Side-chain substitutions in a nanobody designed against a DUF3530 protein

The target is a DUF3530 domain-containing protein from Gammaproteobacteria: MRKQIVGCLLSVSILMGHEVLASDLEKEKRWADQVVDALMDGEEHYLNDGKSDFLSLVTENAEGDTPYGAVVMHGSGVHPNWSTIVQPLRVGLTEQGWHTISIQMPVLANDATHDEYTEVFPEVPARIDAAIKYLKEEMDVKRVVLIAHSLGSSMTAYHLSLNKPEVDGFVAIGMGGGGSAPERNTLEHLKKIDMPMLDLFGSDDLESVTKSSLARKESQSHNAAYEQVVEEGADHFFDGEEDALLNHVTNWLTKQKTSWQ

The starting binder is a nanobody (VHH): EVQLLESGGGEVQPGGSLRLSCAASGFISPYDQLSWYRQAPGKQREWVSVIIGGSETYYAESVKGRFTISRDNAKNTLYLQMSSLRAEDTAVYYCARNRIFLEEDGDPSWGQGTLVTVKP

Computed backbone of the complex, before any changes:
């Protein structure tokens, strides 16, 4: 009797589910369905990171064609249309001459610990690269900026330091000092990042962000195109300060456009 | 350190309703991730619902449309309004608070649980 047929299929499924990815793809799917159902601006577009499809939200520049594109990345445990930081920027920048693509960063289950998120960092580079490729190849973008919030900014710094993708700027919002694991060591990653960078945070941000601000600035001491900006009164999510958030990012982007001419 | 205490469990007929409460002692940030989990006899604990950032709510597919998570900041209390209850909803329900969303180190805080039994 072939007892192995069902057992083989179950074994393969179990092994693949436990050994292939650290991220929680079922959570991503649940969030993607709800995000898409409620979407008011832009359109859904699934990208592939070489292992799975993941949600992106593509929003075209309001005035049509533009050579400028931004990849927008959320923090831990949320989604590409998150109401703070992400949604204001992915929509607001399209009124400022930019195409935007907001992508689903890898996430873990809702009871995951901060340390467990280290396990998803290796999944990040392929997702960012797929977004860059989409902007350049499908939207004819010539200048790409990476814009990332919180843990997403640490994930982006990891990719920028390790792989040196061809992008034209980095905006970190609410970036912390990171941790001791090699993937999480944001200060060491920053020492290797040479592109123009905006390091934006609020005076009322998390202790991990405000107390590491000087160390982050020191890690970028080699970069003449680094700017650190503190918004007085803003918290980690710029709640109630969305206009200030958009203005700081837009002002910095305008400086970069001038330098690209 | 936050302590969480669930209440409101009990026995209910199929199709019935219950409201679970989770009272917190200590500070809960509006940005904390507040969740309900449940564990049926002989099963692994499963996620039920989460409220993030004080207002964004998400649900497991098995409870979507029947359960509603909410919080009352003045009472420092998390709620789960359960309706259209079914036998498979029988479980011990736990509330949890996680700060992973804020990039800060820390384990989730868990309540002791409250039993919900849906009778045949």
């Amino acid at each position: 009797m072939r007892k192995q047929i069902v057992g083989c299929l179950l074994s393969v499924s179990i092994l693949m589910g436990h050994e292939v990815l650290a991220s929680d793809l079922e959570k991503e799917k649940r969030w993607a369905d709800q995000v898409v159902d409620a979407l008011m601006d832009g359109e859904e577009h699934y990208l592939n990171d070489g292992k799975s499809d993941f949600l992106s939200l593509v929003t075209e520049n309001a005035e049509g064609d533009t050579p400028y594109g931004a990849v927008v990345m959320h923090g831990s445990g949320v989604h590409p249309n998150w109401s703070t930081i992400v949604q204001p920027l992915r929509v607001g920048l399209t009124e400022q001459g930019w195409h935007t693509i907001s992508i689903q960063m890898p996430v873990l289950a809702n009871d995951a610990t901060h340390d467990e998120y280290t396990e998803v960092f290796p999944e990040v580079p392929a997702r960012i690269d797929a977004a860059i490729k989409y902007l350049k190849e499908e939207m004819d973008v010539k200048r790409v900026v990476l814009i990332a919030h919180s843990l997403g900014s640490s994930m982006t710094a990891y990719h920028l330091s390790l792989n040196k993708p061809e992008v034209d700027g980095f905006v970190a919002i609410g970036m912390g000092g990171g941790g001791s694991a090699p993937e999480r060591n944001t200060l060491e990653h920053l020492k290797k990042i040479d592109m123009p960078m905006l390091d934006l945070f609020g005076s009322d941000d998390l202790e991990s962000v405000t107390k590491s601000s000087l160390a982050r600035k020191e890690s970028q001491s080699h970069n003449a195109a680094y700017e650190q900006v503190v918004e007085e009164g803003a918290d980690h999510f710029f709640d109630g300060e969305e206009d200030a958030l958009l203005n700081h990012v837009t002002n910095w982007l305008t400086k970069q456009k001038t330098s690209w001419q | 350190e936050v302590q969480l205490l669930e209440s409101g469990g009990g026995e209910v007929q199929p199709g019935g309703s219950l409201r679970l409460s989770c009272a917190a002692s200590g500070f809960i940030s509006p940005y904390d991730q507040l969740s309900w989990y449940r564990q049926a006899p002989g099963k692994q604990r499963e996620w039920v619902s989460v409220i993030i950032g004080g207002s964004e709510t998400y649900y497991a597919e098995s409870v979507k449309g029947r359960f509603t998570i909410s919080r009352d900041n003045a009472k420092n209390t998390l709620y789960l309004q359960m309706s259209s209850l079914r036998a498979e909803d029988t479980a011990v329900y736990y509330c949890a608070r996680n700060r992973i969303f804020l990039e800060e180190d820390g384990d989730p805080s868990w309540g002791q649980g409250t039993l919900v039994t849906v009778k045949p």

Residues are numbered sequentially along each chain, not by an antibody scheme. All structures and outcomes described here come from computation rather than experiment.

The site consists mostly of target loops, with some helical residues. The binder's CDR2 meets target W31, Q34, H79, W82 and S83, while its CDR3 lies along target residues from N110 to Y117 and reaches V78, L206 and F237. Binder Y31, in CDR1, hydrogen-bonds to target D235, and the framework contacts target R30 and D111. Each design is compared with the baseline, the best design so far.

1. Y58→F removes the hydroxyl from a CDR2 tyrosine that rests against target W31, Q34 and H79 and hydrogen-bonds to H79. The substitution is computed to be favorable and enters the baseline. The phenyl ring stays on target W31 and Q34 without the H79 bond, and the backbone of binder T57 gains a hydrogen bond to target Q34. The ring's packing therefore seems more valuable than its hydroxyl.

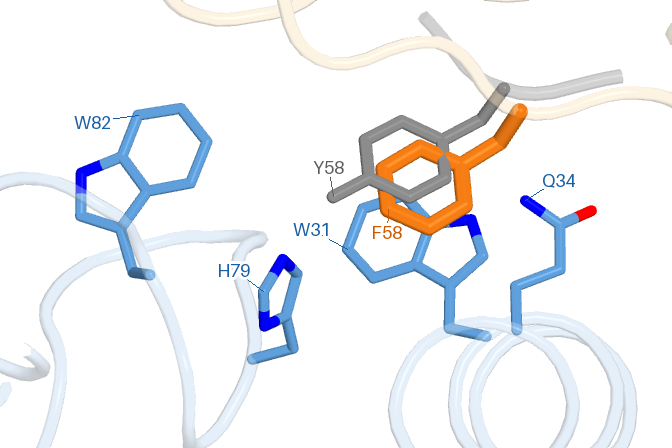
Y58→F is shown with the old side chain in gray, the new one in orange, and target W31, Q34, H79 and W82 in blue. Throughout, dashed lines are the polar contacts of just the one model drawn; a bond that most other predictions lack is treated as absent in the text.

2. E103→D shortens a CDR3 glutamate that, in the new baseline, contacts and hydrogen-bonds to target S208 and the G178 backbone. Predicted stability is essentially unchanged, and the baseline stands. The aspartate only grazes target H114 and S208, but binder I100 and F101 find additional packing, which may offset the lost bonds.

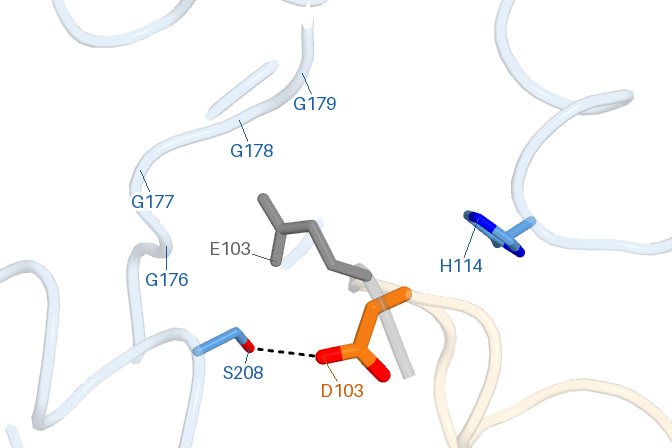
E103→D is shown with target H114, G176 to G179, and S208.

3. G54→N adds a side chain at a CDR2 position with no persistent target contact. It is predicted to destabilize the complex and is discarded. The asparagine also fails to engage the target, while CDR3 loses packing against target L151, L206 and S208. Local contacts do not explain this, though the loop may need glycine's conformational freedom.

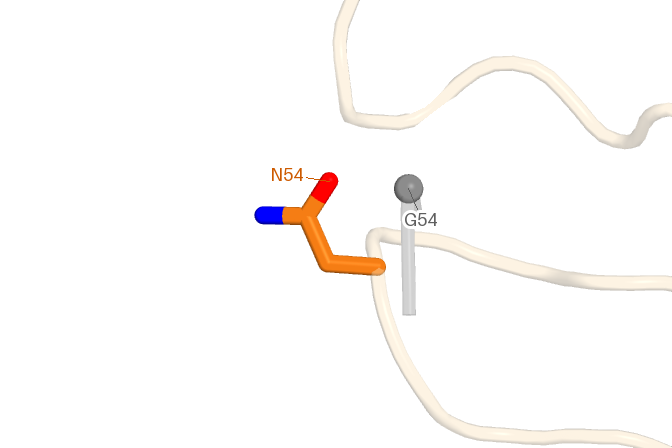
G54→N is shown with no target residue close enough to draw.

4. I52→L moves the branch point of a CDR2 side chain lying against target W31 and W82. The computed effect is neutral, so isoleucine stays. Leucine reaches both tryptophans, suggesting that either aliphatic shape suits this aromatic surface.

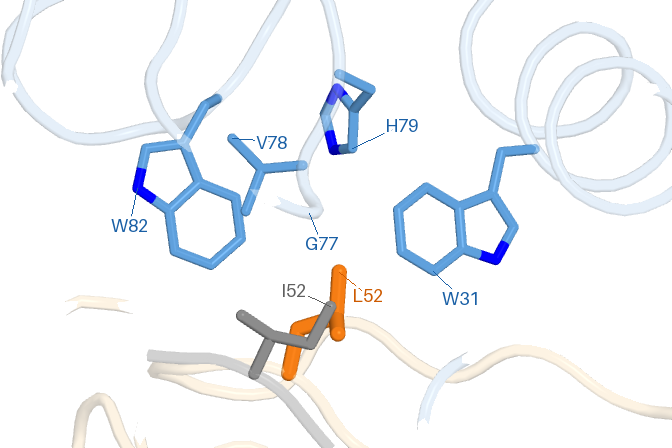
I52→L appears beside target W31, G77, V78, H79 and W82.

5. L102→G removes a CDR3 side chain that contacts target S150, L151 and M175, at a position whose backbone hydrogen-bonds to target H114. This design is computed to be unfavorable and is set aside. The backbone bond survives but the packing disappears, so lost nonpolar contact and a looser loop are the likely costs.

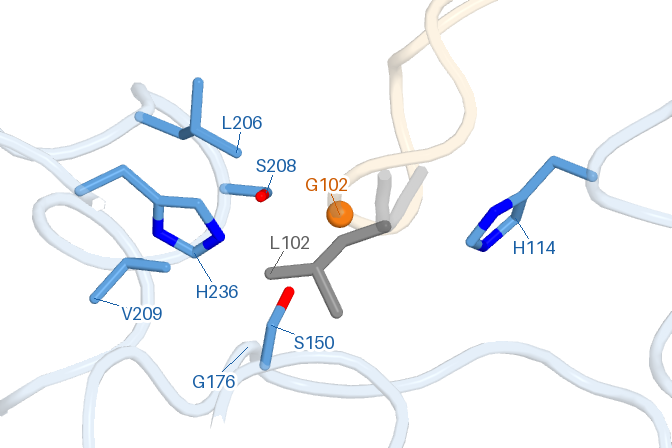
L102→G is shown among target residues including H114, S150, L206 and H236.

6. F58→R puts a long, charged side chain in place of the CDR2 ring that sits on target W31 and Q34. It is predicted to destabilize the complex greatly, and phenylalanine is retained. The variant cannot be placed reliably on the target, so its contacts are unknown. Arginine is plausibly a poor replacement for an aromatic ring here.

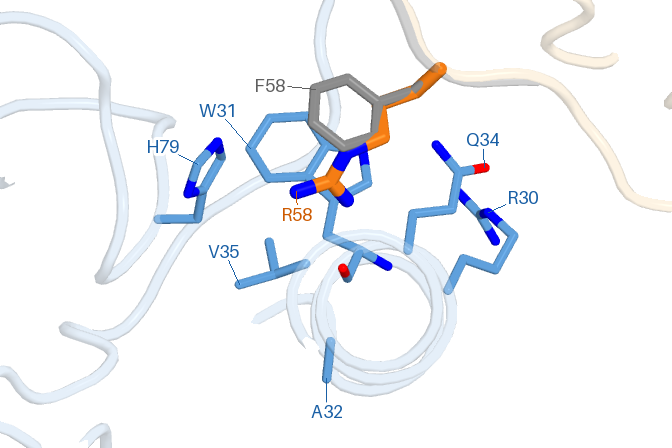
F58→R is laid onto the earlier design's pose, near target residues including R30, W31, Q34 and H79.

7. G53→P constrains the CDR2 backbone at a glycine that only brushes target W82. The substitution is computed to be strongly favorable, making Y58→F + G53→P the baseline. Proline rests against target W82 and forms a backbone hydrogen bond with it. The pose also shifts: binder Y31 bonds to target D235 and binder Q33 to the backbone of target N110, while binder I52 leaves W82. The gain may reflect a stiffer loop and this reseating as well as the direct contact.

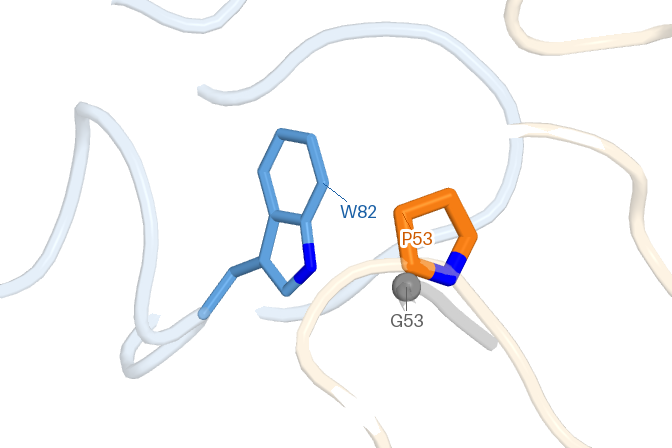
G53→P is shown next to target W82.

8. D105→K reverses the charge of a CDR3 aspartate that lies against the similarly charged target D115. Little change in stability is predicted, and the substitution is not kept. Lysine still touches target D115 but forms no salt bridge, perhaps because solvent screens the charges.

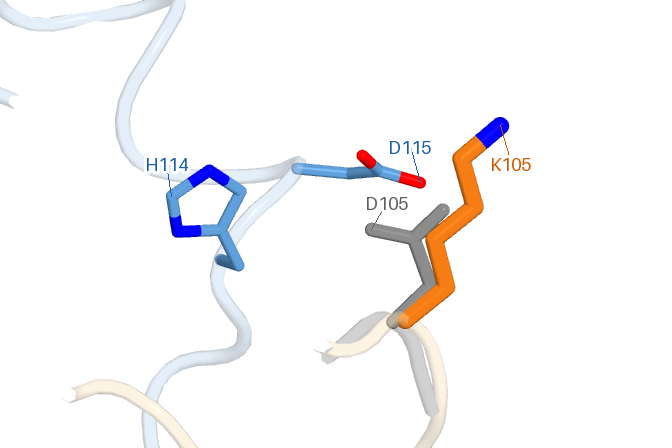
D105→K is shown with target H114 and D115.

9. D105→N neutralizes the same binder aspartate beside target D115. This design is computed to be level with the baseline, which stands. Asparagine hydrogen-bonds to target D115, while binder F101 loses contact with target G77. Together with the lysine result, this suggests that the pairing of like charges costs little.

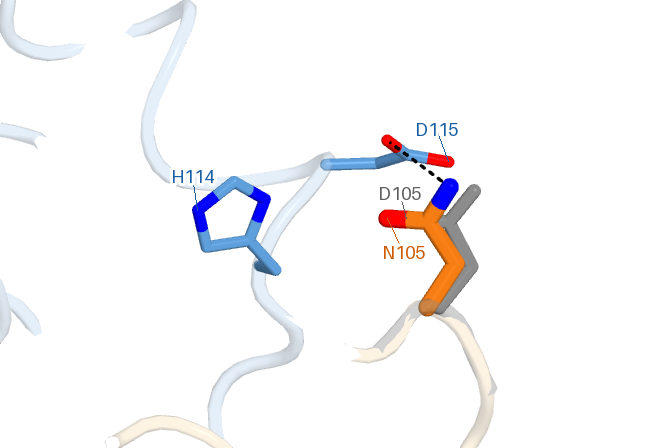
D105→N appears alongside target H114 and D115.

10. G106→V adds a branched side chain where CDR3 makes only glancing contact with target T113. The prediction shows no appreciable difference, and glycine remains. Valine is just as marginal against target T113, so it probably buries little additional surface.

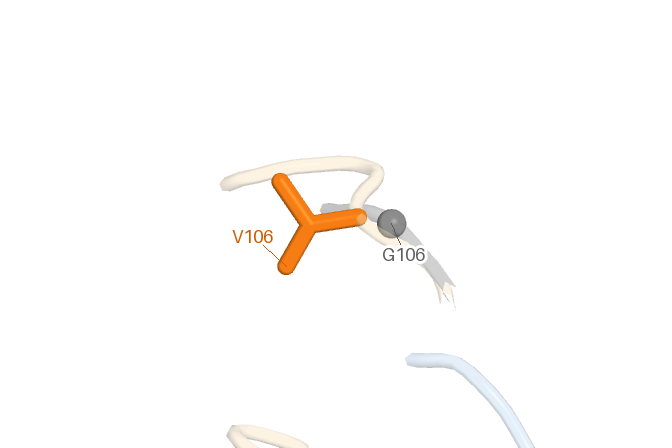
G106→V is shown without target residues, none being near enough to draw.

11. V50→H places a larger, polar ring at a CDR2 position that touches target N110. Destabilization of the complex is predicted, so valine is kept. Histidine adds a hydrogen bond to target N110, but binder Y31 loses its bond to target D235, and binder E56 its bond to the backbone of target S83. Accommodating the ring may disturb more than the new bond repays.

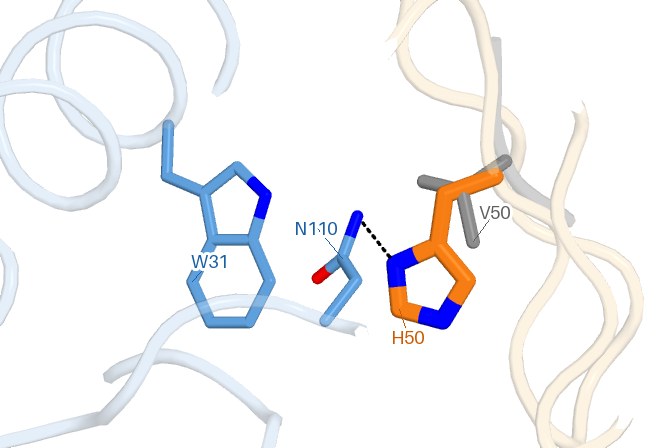
V50→H is shown with target W31 and N110.

12. P53→W exchanges the CDR2 proline, which contacts target W82 and bonds to it through the backbone, for a bulky aromatic residue. The result is computed to be strongly unfavorable, and proline stays. Tryptophan lies against target T84 and D239 instead, and binder Q33 and E56 lose hydrogen bonds to the target backbone. Proline's advantage thus appears to come from its compact, constrained shape rather than from added bulk.

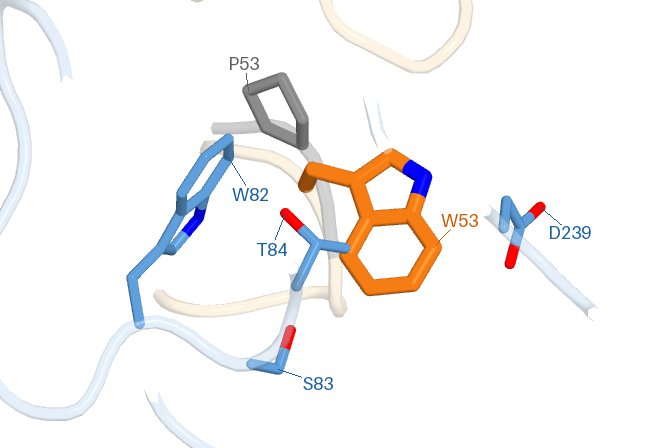
P53→W is shown near target W82, S83, T84 and D239.

13. N98→M replaces a CDR3 amide that hydrogen-bonds to the backbone of target N110 and A112. It is predicted to destabilize the complex and is not carried forward. Methionine leans on target D111 without either bond, and contacts elsewhere rearrange. This stretch of target backbone probably needs a polar partner.

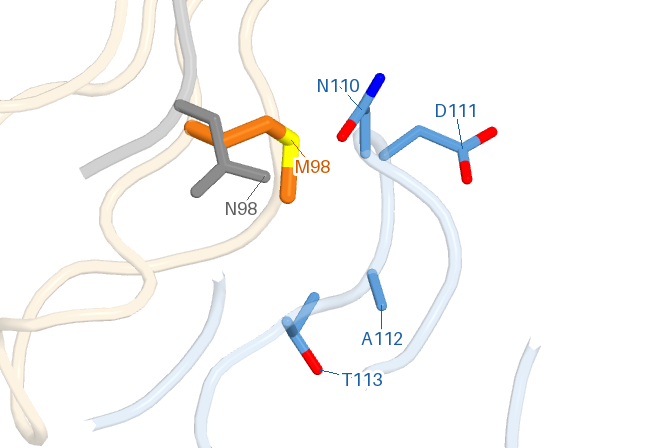
N98→M appears with target N110, D111, A112 and T113.

14. E56→H alters a CDR2 glutamate that hydrogen-bonds to target H79 and S83, including the S83 backbone. A large destabilization is predicted, and the baseline is unchanged. Histidine settles against target W82 with none of those bonds, and binder P53 loses its backbone bond to that tryptophan. The ring seems unable to reproduce the carboxylate's reach and acceptor geometry.

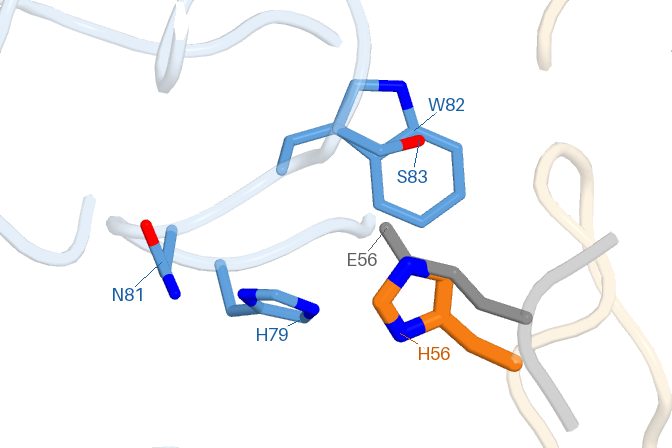
E56→H is shown with target H79, N81, W82 and S83.

15. I100→V trims a CDR3 side chain nestled among target S76, T113, H114 and Y117. The substitution is computed to be neutral and is not adopted. Valine keeps only the contact with target Y117, which suggests that the others contribute little.

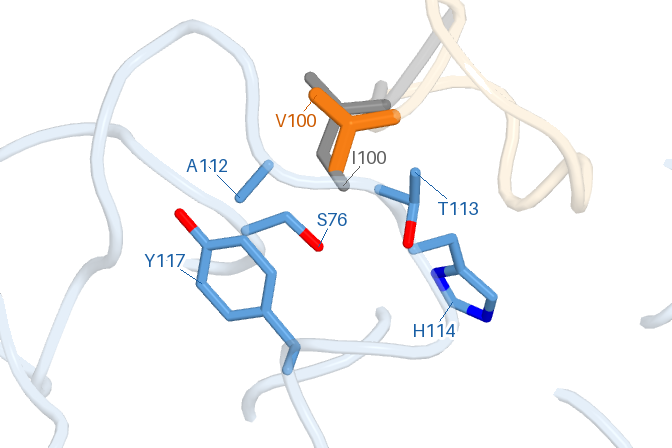
I100→V is shown among target S76, A112, T113, H114 and Y117.

The best design overall is Y58→F + G53→P, which has a confidently modelled interface and is predicted to form a far more stable complex than the starting nanobody. Its sequence is: EVQLLESGGGEVQPGGSLRLSCAASGFISPYDQLSWYRQAPGKQREWVSVIIPGSETFYAESVKGRFTISRDNAKNTLYLQMSSLRAEDTAVYYCARNRIFLEEDGDPSWGQGTLVTVKP

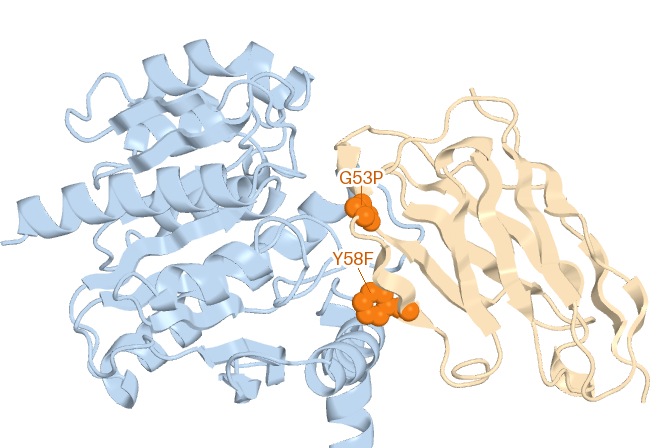
The final complex is shown with the target in pale blue, the binder in pale orange, and the side chains that differ from the start as orange spheres.

Against this target, the predictions favor a CDR2 closely fitted to the surface around target W31, H79 and W82. In the binder, that means phenylalanine at 58, proline at 53 and a hydrogen-bonding glutamate at 56, supported by a small valine at 50, glycine at 54 and either isoleucine or leucine at 52. In CDR3, they favor asparagine at 98 to pair with the target backbone and leucine's nonpolar bulk at 102. Binder Y31 and F101 also contact the target, but their preferences are untested.

The substitutions tried at binder positions 100, 103, 105 and 106 are tolerated without predicted benefit. The predictions argue against arginine at 58, tryptophan at 53, histidine at 50 or 56, asparagine at 54, methionine at 98 and glycine at 102. More generally, they disfavor gaining a new contact at the expense of the hydrogen bonds that binder E56 makes with the target loop carrying H79 and S83.